Q: What is the target?

A: A protein containing a type IV restriction endonuclease Mrr domain, from an unclassified Candidatus Bathyarchaeota archaeon. The binder is a nanobody.

Q: Where is the site, given these starting sequences?

Target: MVQQIKIVINSTLSRIRGNLVKLKRFKVQRLKTPLIDLAIKYFKRKGYKVERDVVLQGSSGLRYKFDLKLKKDNDERLVLVKDWKRTVGVNVAIKLDVSAADVGIYNPIIVSEKFGEHIISYAKRRGITLITRSEILRKLR

Nanobody: DVQLVESGGGLVQPGGSLRLSCAASESNVSRGNWAWYRQGPGEQRELVAVIFDDGTTYYADSVKGRFTISRDNAKNMVYLLMSNLRPEDTAVYYCNRIAGRPWGQGTQVTVSS

Backbone model:
């Protein structure tokens, strides 16, 4: 009688623990959240108002799409989010450099998983901020 | 008031070559970031190539290895050498300083198969 009650209790506790592990694995899989959602949370925590899917017209008359537009006091920033497994190359930064300059909003941001050495060098020279998913996750803890 | 005159376009067969020229009447082309754009039928104007003030160049993937942007500071000219032309390169080509206004009239390139 008592021994069977202990066995049932332990079996129940083991099943509860197994379900908690599954819930933690589910949370980890959900933490592979789309990078844009992580970026929005990150920038909001830094005090920015965040606008999604912004289309702006440059002084050239061309229209450009940006994933996010950030505003904090007198600071405005444009953001591209490249939710790619592959390394982001310098061409992405060059296109952003040109489009941001045409719009007149400087020092744009690229958020992605990984950046190549050429884009890192270019961005440093041109005032483009590169932010990784890992950096965002570390700062959001 | 910058006046931009693009020239050198024309009708060419696939695989052919053309050199486009951009005359800027007022500014020192060595002191800016200059670009070639193109606009095909029913399309938005797109970036083709850039030459930056430090001499660094950029090319769209669709033209990389076939097109060469350059400038001649003595003649105050920007060029686009186009090689191995394809029908999809058919467009009006424009030059400008990055964020520059106004646009020139452009020069028509037609690649006919």
């Amino acid at each position: 009688m008592v021994q069977q009650i202990k066995i049932v209790i332990n079996s129940t506790l083991s099943r509860i623990r197994g379900n908690l592990v599954k819930l933690k694995r589910f949370k980890v899989q959900r933490l592979k959240t789309p990078l844009i959602d992580l970026a929005i949370k990150y920038f909001k925590r830094k005090g920015y108002k965040v606008e999604r899917d912004v289309v702006l017209q440059g002084s050239s008359g061309l229209r450009y799409k940006f994933d996010l537009k950030l505003k904090k006091d007198n600071d405005e920033r444009l953001v591209l989010v490249k939710d790619w497994k592959r390394t982001v190359g310098v061409n992405v930064a060059i296109k952003l450099d040109v489009s941001a300059a045409d719009v007149g909003i400087y020092n744009p941001i690229i958020v992605s998983e990984k950046f190549g050495e050429h884009i890192i060098s270019y961005a440093k020279r041109r005032g483009i901020t590169l932010i990784t998913r890992s950096e965002i996750l570390r700062k959001l803890r | 008031d910058v006046q931009l005159v693009e020239s050198g376009g024309g009708l060419v067969q696939p695989g052919g070559s053309l050199r486009l020229s951009c005359a800027a009447s007022e500014s020192n082309v060595s002191r800016g970031n200059w670009a070639w754009y193109r606009q095909g039928p029913g399309e938005q104007r797109e970036l083709v190539a850039v030459i930056f003030d430090d001499g660094t160049t950029y090319y769209a993937d669709s033209v990389k290895g076939r097109f060469t942007i350059s400038r001649d500071n003595a003649k105050n000219m920007v060029y686009l050498l186009m090689s191995n032309l394809r029908p999809e390169d058919t467009a009006v080509y424009y030059c400008n300083r990055i964020a520059g206004r106004p646009w020139g009239q452009g020069t028509q390139v037609t690649v006919s198969s």

A: It spans the target's helical residues Ile94, Val98, Ala101, Arg125 and Arg126, plus loop residues Ser59 and Ser60 and nearby Leu62. Numbering runs sequentially along each chain, without an antibody scheme. However plausible, all structures and binding effects here are computed, not measured.

Q: Is binding preserved when the nanobody's tyrosine 58 goes to threonine and glycine 100 to isoleucine?

A: No, predicted binding is greatly reduced. Tyr58, in CDR2, lies against target Ile94, while Gly100, in CDR3, has no steady partner. The candidate has no reliable pose, so neither substitution can be singled out.

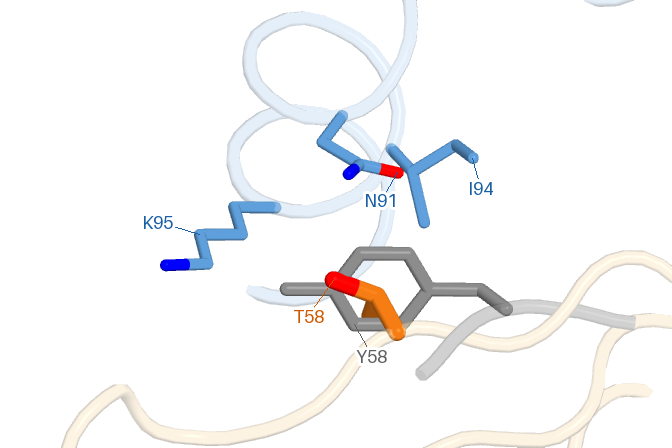
Tyrosine 58 to threonine near target Ile94, with the old side chain gray, the new one orange and target residues blue. Dashes in these pictures mark polar contacts in a single prediction; the description keeps to bonds found in a majority of the models.

Q: With threonine 56 to valine and tyrosine 58 to tryptophan, does it bind more tightly than the template, our best design so far?

A: No, about as tightly, by prediction. The larger ring keeps target Ile94 and reaches Lys95, while CDR2 position 56 only grazes target Arg125 either way. The extra contact brings no evident benefit, and the template stays.

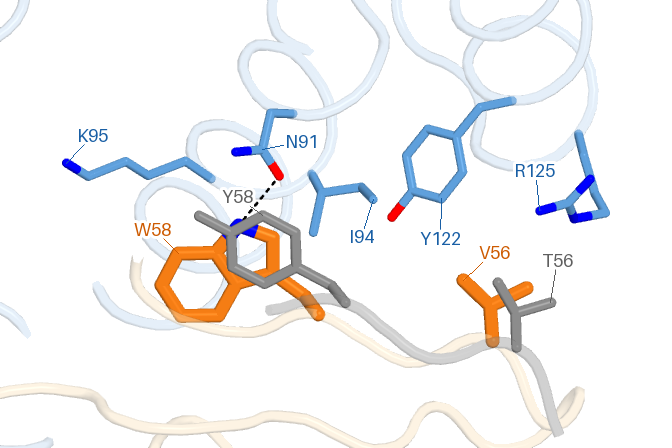
Threonine 56 to valine and tyrosine 58 to tryptophan, near target Ile94, Lys95 and Arg125.

Q: Might phenylalanine 52 to threonine with tyrosine 58 to aspartate bind more poorly?

A: Yes, far poorer binding is expected. Both CDR2 rings rest on target Ile94, and Phe52 also meets target Arg126. No dependable pose emerges, perhaps because two small polar residues leave that greasy isoleucine uncovered.

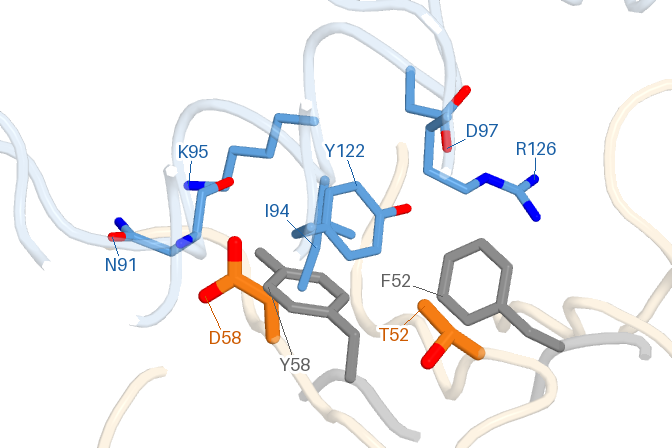
Phenylalanine 52 to threonine and tyrosine 58 to aspartate, near target Ile94 and Arg126.

Q: Does binding survive asparagine 33 to tyrosine with phenylalanine 52 to glutamate?

A: It falls sharply in the prediction. Asn33, in CDR1, only brushes target Arg126, whereas Phe52 lies against it and Ile94. Glutamate could in principle pair with arginine, but no convincing complex forms. Lost hydrophobic contact or crowding by tyrosine could be responsible.

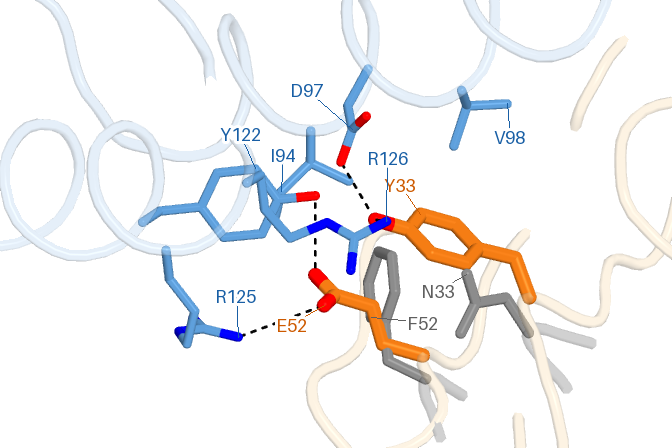
Asparagine 33 to tyrosine and phenylalanine 52 to glutamate, near target Ile94 and Arg126.

Q: Do tyrosine 58 to isoleucine and isoleucine 98 to leucine tighten binding?

A: No, modelled binding is much weaker. The original residues touch target Ile94 and, from CDR3, Ala101. The candidate's placement is uncertain although both replacements are hydrophobic, so shape may matter here.

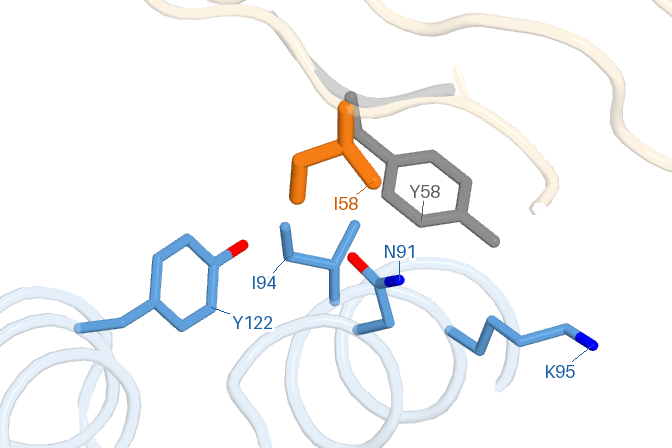
Tyrosine 58 to isoleucine, overlaid on the earlier pose near target Ile94 and Lys95.

Q: Should asparagine 33 to aspartate with alanine 99 to glycine weaken binding?

A: No, it is predicted to bind far better. Asp33 turns a glancing contact with target Arg126 into a salt bridge, despite the like charge of target Asp97 nearby. Position 99 loses its backbone hydrogen bond to target Ser59, but the binder's Gly100 and Trp103 now bond to that serine. Framework Leu47 leaves target Val98. Charge pairing and a more pliable CDR3 may both help, and this becomes the template.

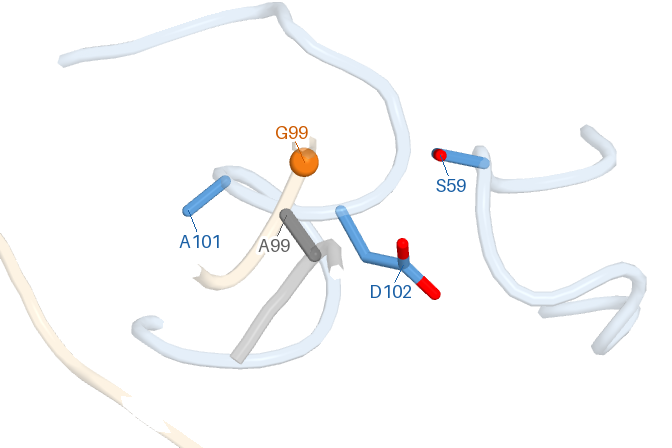
Alanine 99 to glycine, near target Ser59, Ala101 and Asp102.

Q: Is binding preserved with aspartate 53 to serine and tyrosine 58 to glutamine?

A: Preserved and improved, the prediction says. In CDR2, Ser53 trades a salt bridge with target Arg126 for a faint touch. Gln58 keeps target Ile94 but drops the contact tyrosine has with Lys95 in the template. These losses don't explain the gain, though Asp33 may already satisfy the arginine. Both substitutions carry forward.

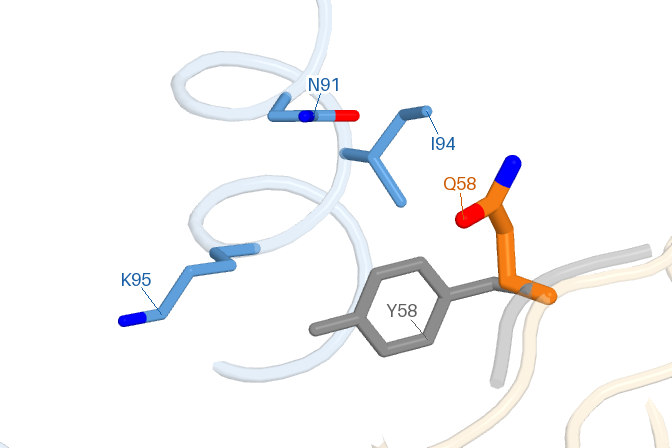
Tyrosine 58 to glutamine, near target Asn91, Ile94 and Lys95.

Q: Is binding tighter with threonine 57 to isoleucine and glutamine 58 to asparagine?

A: No, it is computed to be much looser. Position 57 has no steady target contact either way, and Asn58 still meets target Ile94. But the pose shifts, and the binder's Gly100 and Trp103 lose hydrogen bonds to target Ser59, with Trp103 bonding to Ser60 instead. That slippage may be the cost. The template stays.

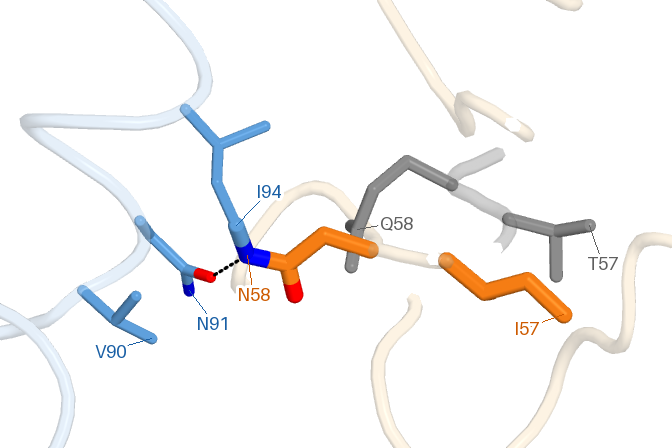
Threonine 57 to isoleucine and glutamine 58 to asparagine, near target Asn91 and Ile94.

Q: Might glycine 32 to serine with phenylalanine 52 to leucine bind more poorly?

A: Yes, much poorer binding is expected. In the template, Phe52 rests on target Ile94 and Val98, while Gly32 has no steady partner. The candidate finds no trustworthy pose. CDR1 might need glycine's backbone freedom, but the pair cannot separate that from loss of the ring.

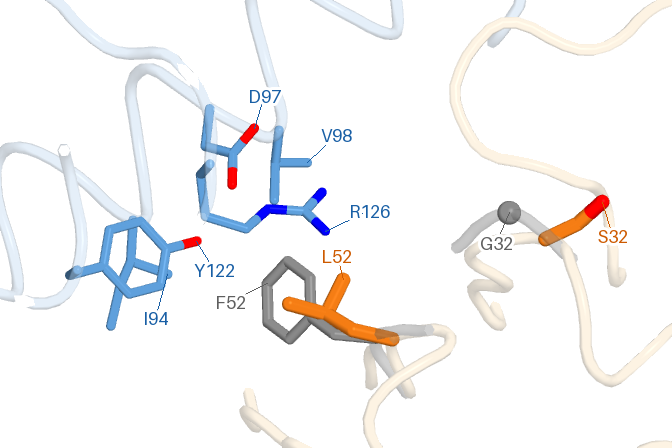
Glycine 32 to serine and phenylalanine 52 to leucine, overlaid on the earlier pose near target Ile94 and Val98.

Q: Does binding hold with serine 53 to glycine and glycine 99 to aspartate?

A: No, predicted binding drops steeply. Ser53 skims target Arg126, and Gly99 skims target Ser59, Ala101 and Asp102. With no reliable pose, one can only infer that aspartate may crowd this spot and repel Asp102.

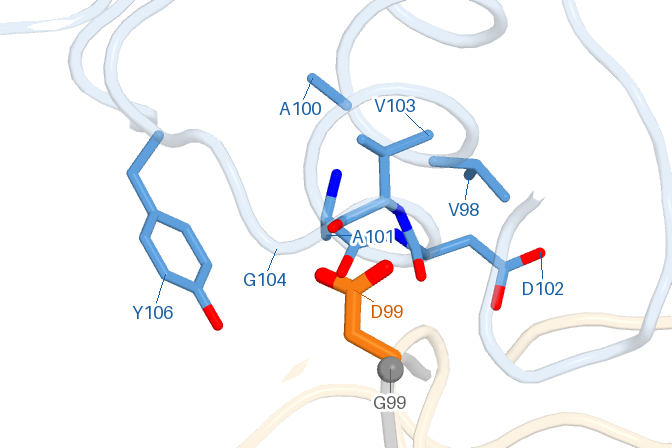
Glycine 99 to aspartate, overlaid on the earlier pose near target Ala101 and Asp102.

Q: Do isoleucine 98 to valine and glycine 100 to arginine strengthen binding?

A: No, they are predicted to weaken it greatly. Ile98 fits against target Val98, Ala101 and Asp102, and Gly100's backbone bonds to target Ser59. The candidate has no clear placement; valine may underfill the patch, or arginine may disturb the loop.

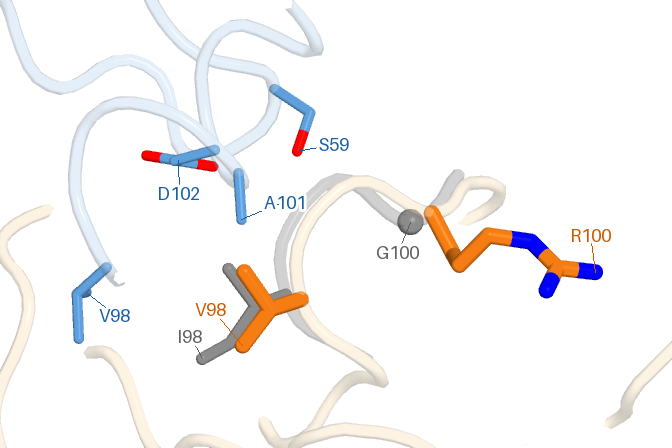
Isoleucine 98 to valine and glycine 100 to arginine, near target Ser59, Val98, Ala101 and Asp102.

Q: Would aspartate 33 to leucine with glycine 100 to alanine bind more poorly?

A: Yes, far more poorly, by prediction. Leu33 reaches target Val98 and removes the like charge beside Asp97, but forfeits the Arg126 salt bridge. Ala100 only grazes target Ser59, and both it and Trp103 lose a hydrogen bond there. New hydrophobic contact apparently cannot replace those polar links.

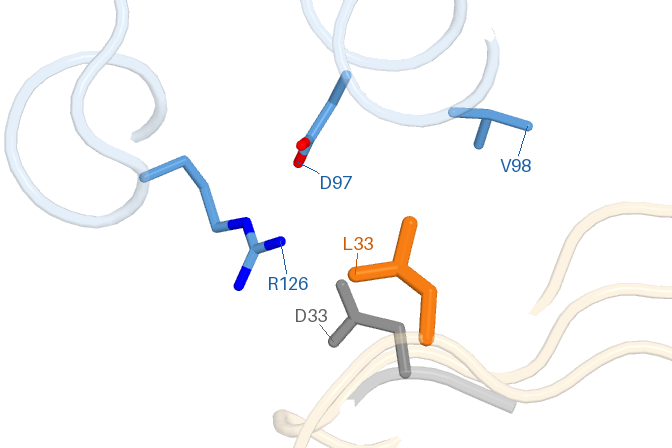
Aspartate 33 to leucine, near target Asp97, Val98 and Arg126.

Q: Is binding preserved with phenylalanine 52 to leucine and glutamine 58 to asparagine?

A: Yes, and modelled binding improves. Position 52 moves from target Ile94 and Val98 to Tyr122 and Arg126, while Asn58 keeps Ile94. The binder's Val50 now covers target Val98, and Thr56 meets target Ile94 and Tyr122, suggesting a snugger CDR2. Each substitution fared badly in another pairing, so either Ser32 and Ile57 were the trouble or these two need each other. This becomes the template.

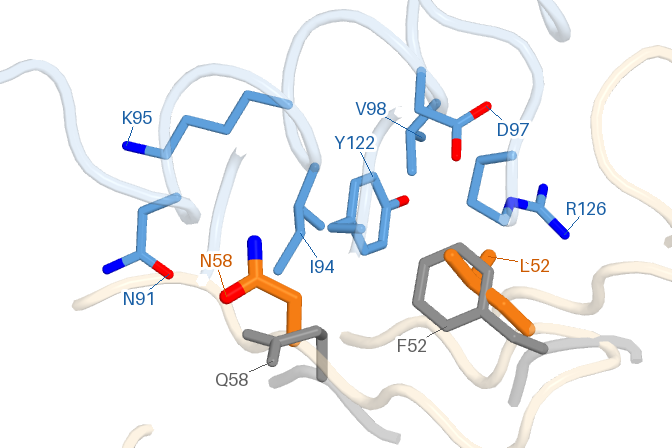
Phenylalanine 52 to leucine and glutamine 58 to asparagine, near target Ile94, Val98, Tyr122 and Arg126.

Q: Does valine 50 to glutamine with leucine 52 to histidine bind more tightly?

A: No, far less tightly, by prediction. Val50 covers target Val98, and Leu52 lies along target Tyr122 and Arg126. No credible pose remains, plausibly because polar groups are costly to bury there.

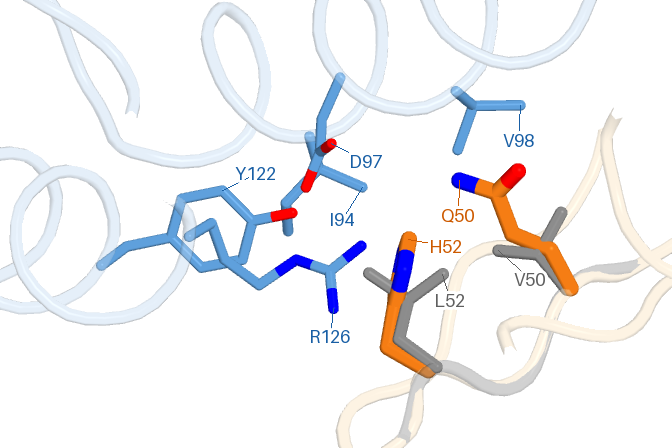
Valine 50 to glutamine and leucine 52 to histidine, overlaid on the earlier pose near target Val98, Tyr122 and Arg126.

Q: Might asparagine 58 to aspartate with glycine 99 to alanine bind more poorly?

A: Yes, much poorer binding is expected. The nanobody docks differently: position 58 leaves target Ile94 and just brushes Asn91, while position 99 moves from target Ser59, Ala101 and Asp102 to Asp97. A charge beside Ile94 or an added methyl in CDR3 could each unsettle the fit.

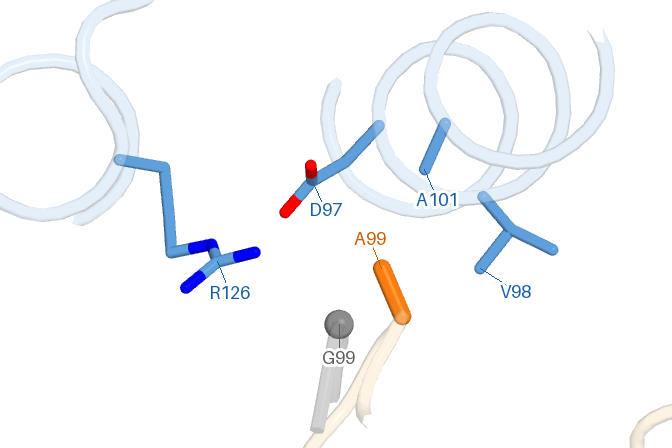
Glycine 99 to alanine near target Asp97 and Ala101, with the old binder overlaid on the new pose.

Q: Is binding preserved with glycine 32 to tyrosine and asparagine 58 to glutamine?

A: No, predicted binding is greatly reduced. Gly32 has no steady target contact, Asn58 touches target Ile94, and the candidate has no dependable pose. Glutamine served in an earlier template, which casts suspicion on Tyr32, though it may also suit Leu52 less well.

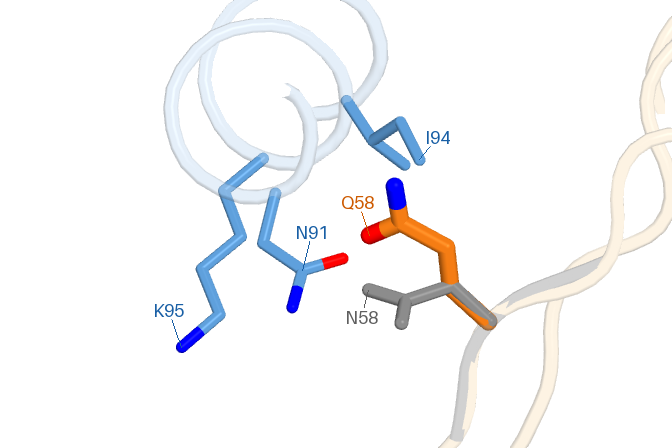
Asparagine 58 to glutamine, overlaid on the earlier pose near target Asn91, Ile94 and Lys95.

Q: Which design comes out best overall?

A: The template carrying Asp33, Leu52, Ser53, Asn58 and Gly99. Its modelled interface is confident, and it is predicted to bind far better than the start.

Final sequence: DVQLVESGGGLVQPGGSLRLSCAASESNVSRGDWAWYRQGPGEQRELVAVILSDGTTNYADSVKGRFTISRDNAKNMVYLLMSNLRPEDTAVYYCNRIGGRPWGQGTQVTVSS

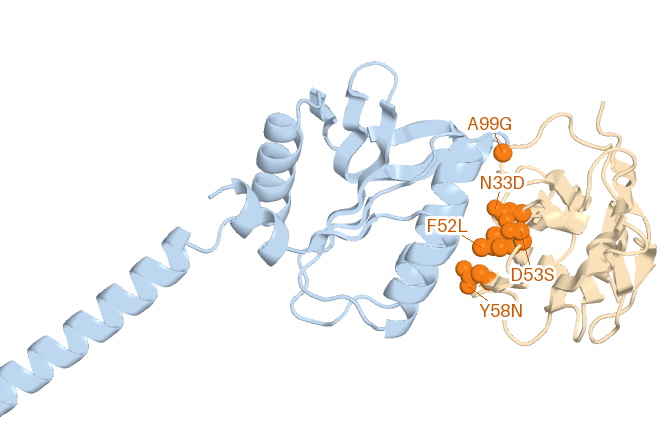
The final complex, with the target pale blue, the binder pale orange and side chains differing from the start as orange spheres.

Q: What does this target want from a binder?

A: The predictions favor acidic partners for its arginines: binder Asp33 for Arg126, which also hydrogen-bonds to Ser53, and Asp54 for Arg125. They favor medium-sized hydrophobic side chains at binder positions 50, 52 and 98, covering target Val98, Tyr122 and Ala101, with neutral Thr56 and Asn58 against target Ile94. In CDR3 they favor glycines at 99 and 100, with Gly100 and framework Trp103 bonding to target Ser59, while framework Tyr37 lies against target Ser60 and Leu62.

They disfavor polar residues at binder positions 50 and 52, aspartate at 58, changes to Ile98, and side chains at 32, 99 or 100. Since every substitution comes paired with another, these individual preferences remain inferences.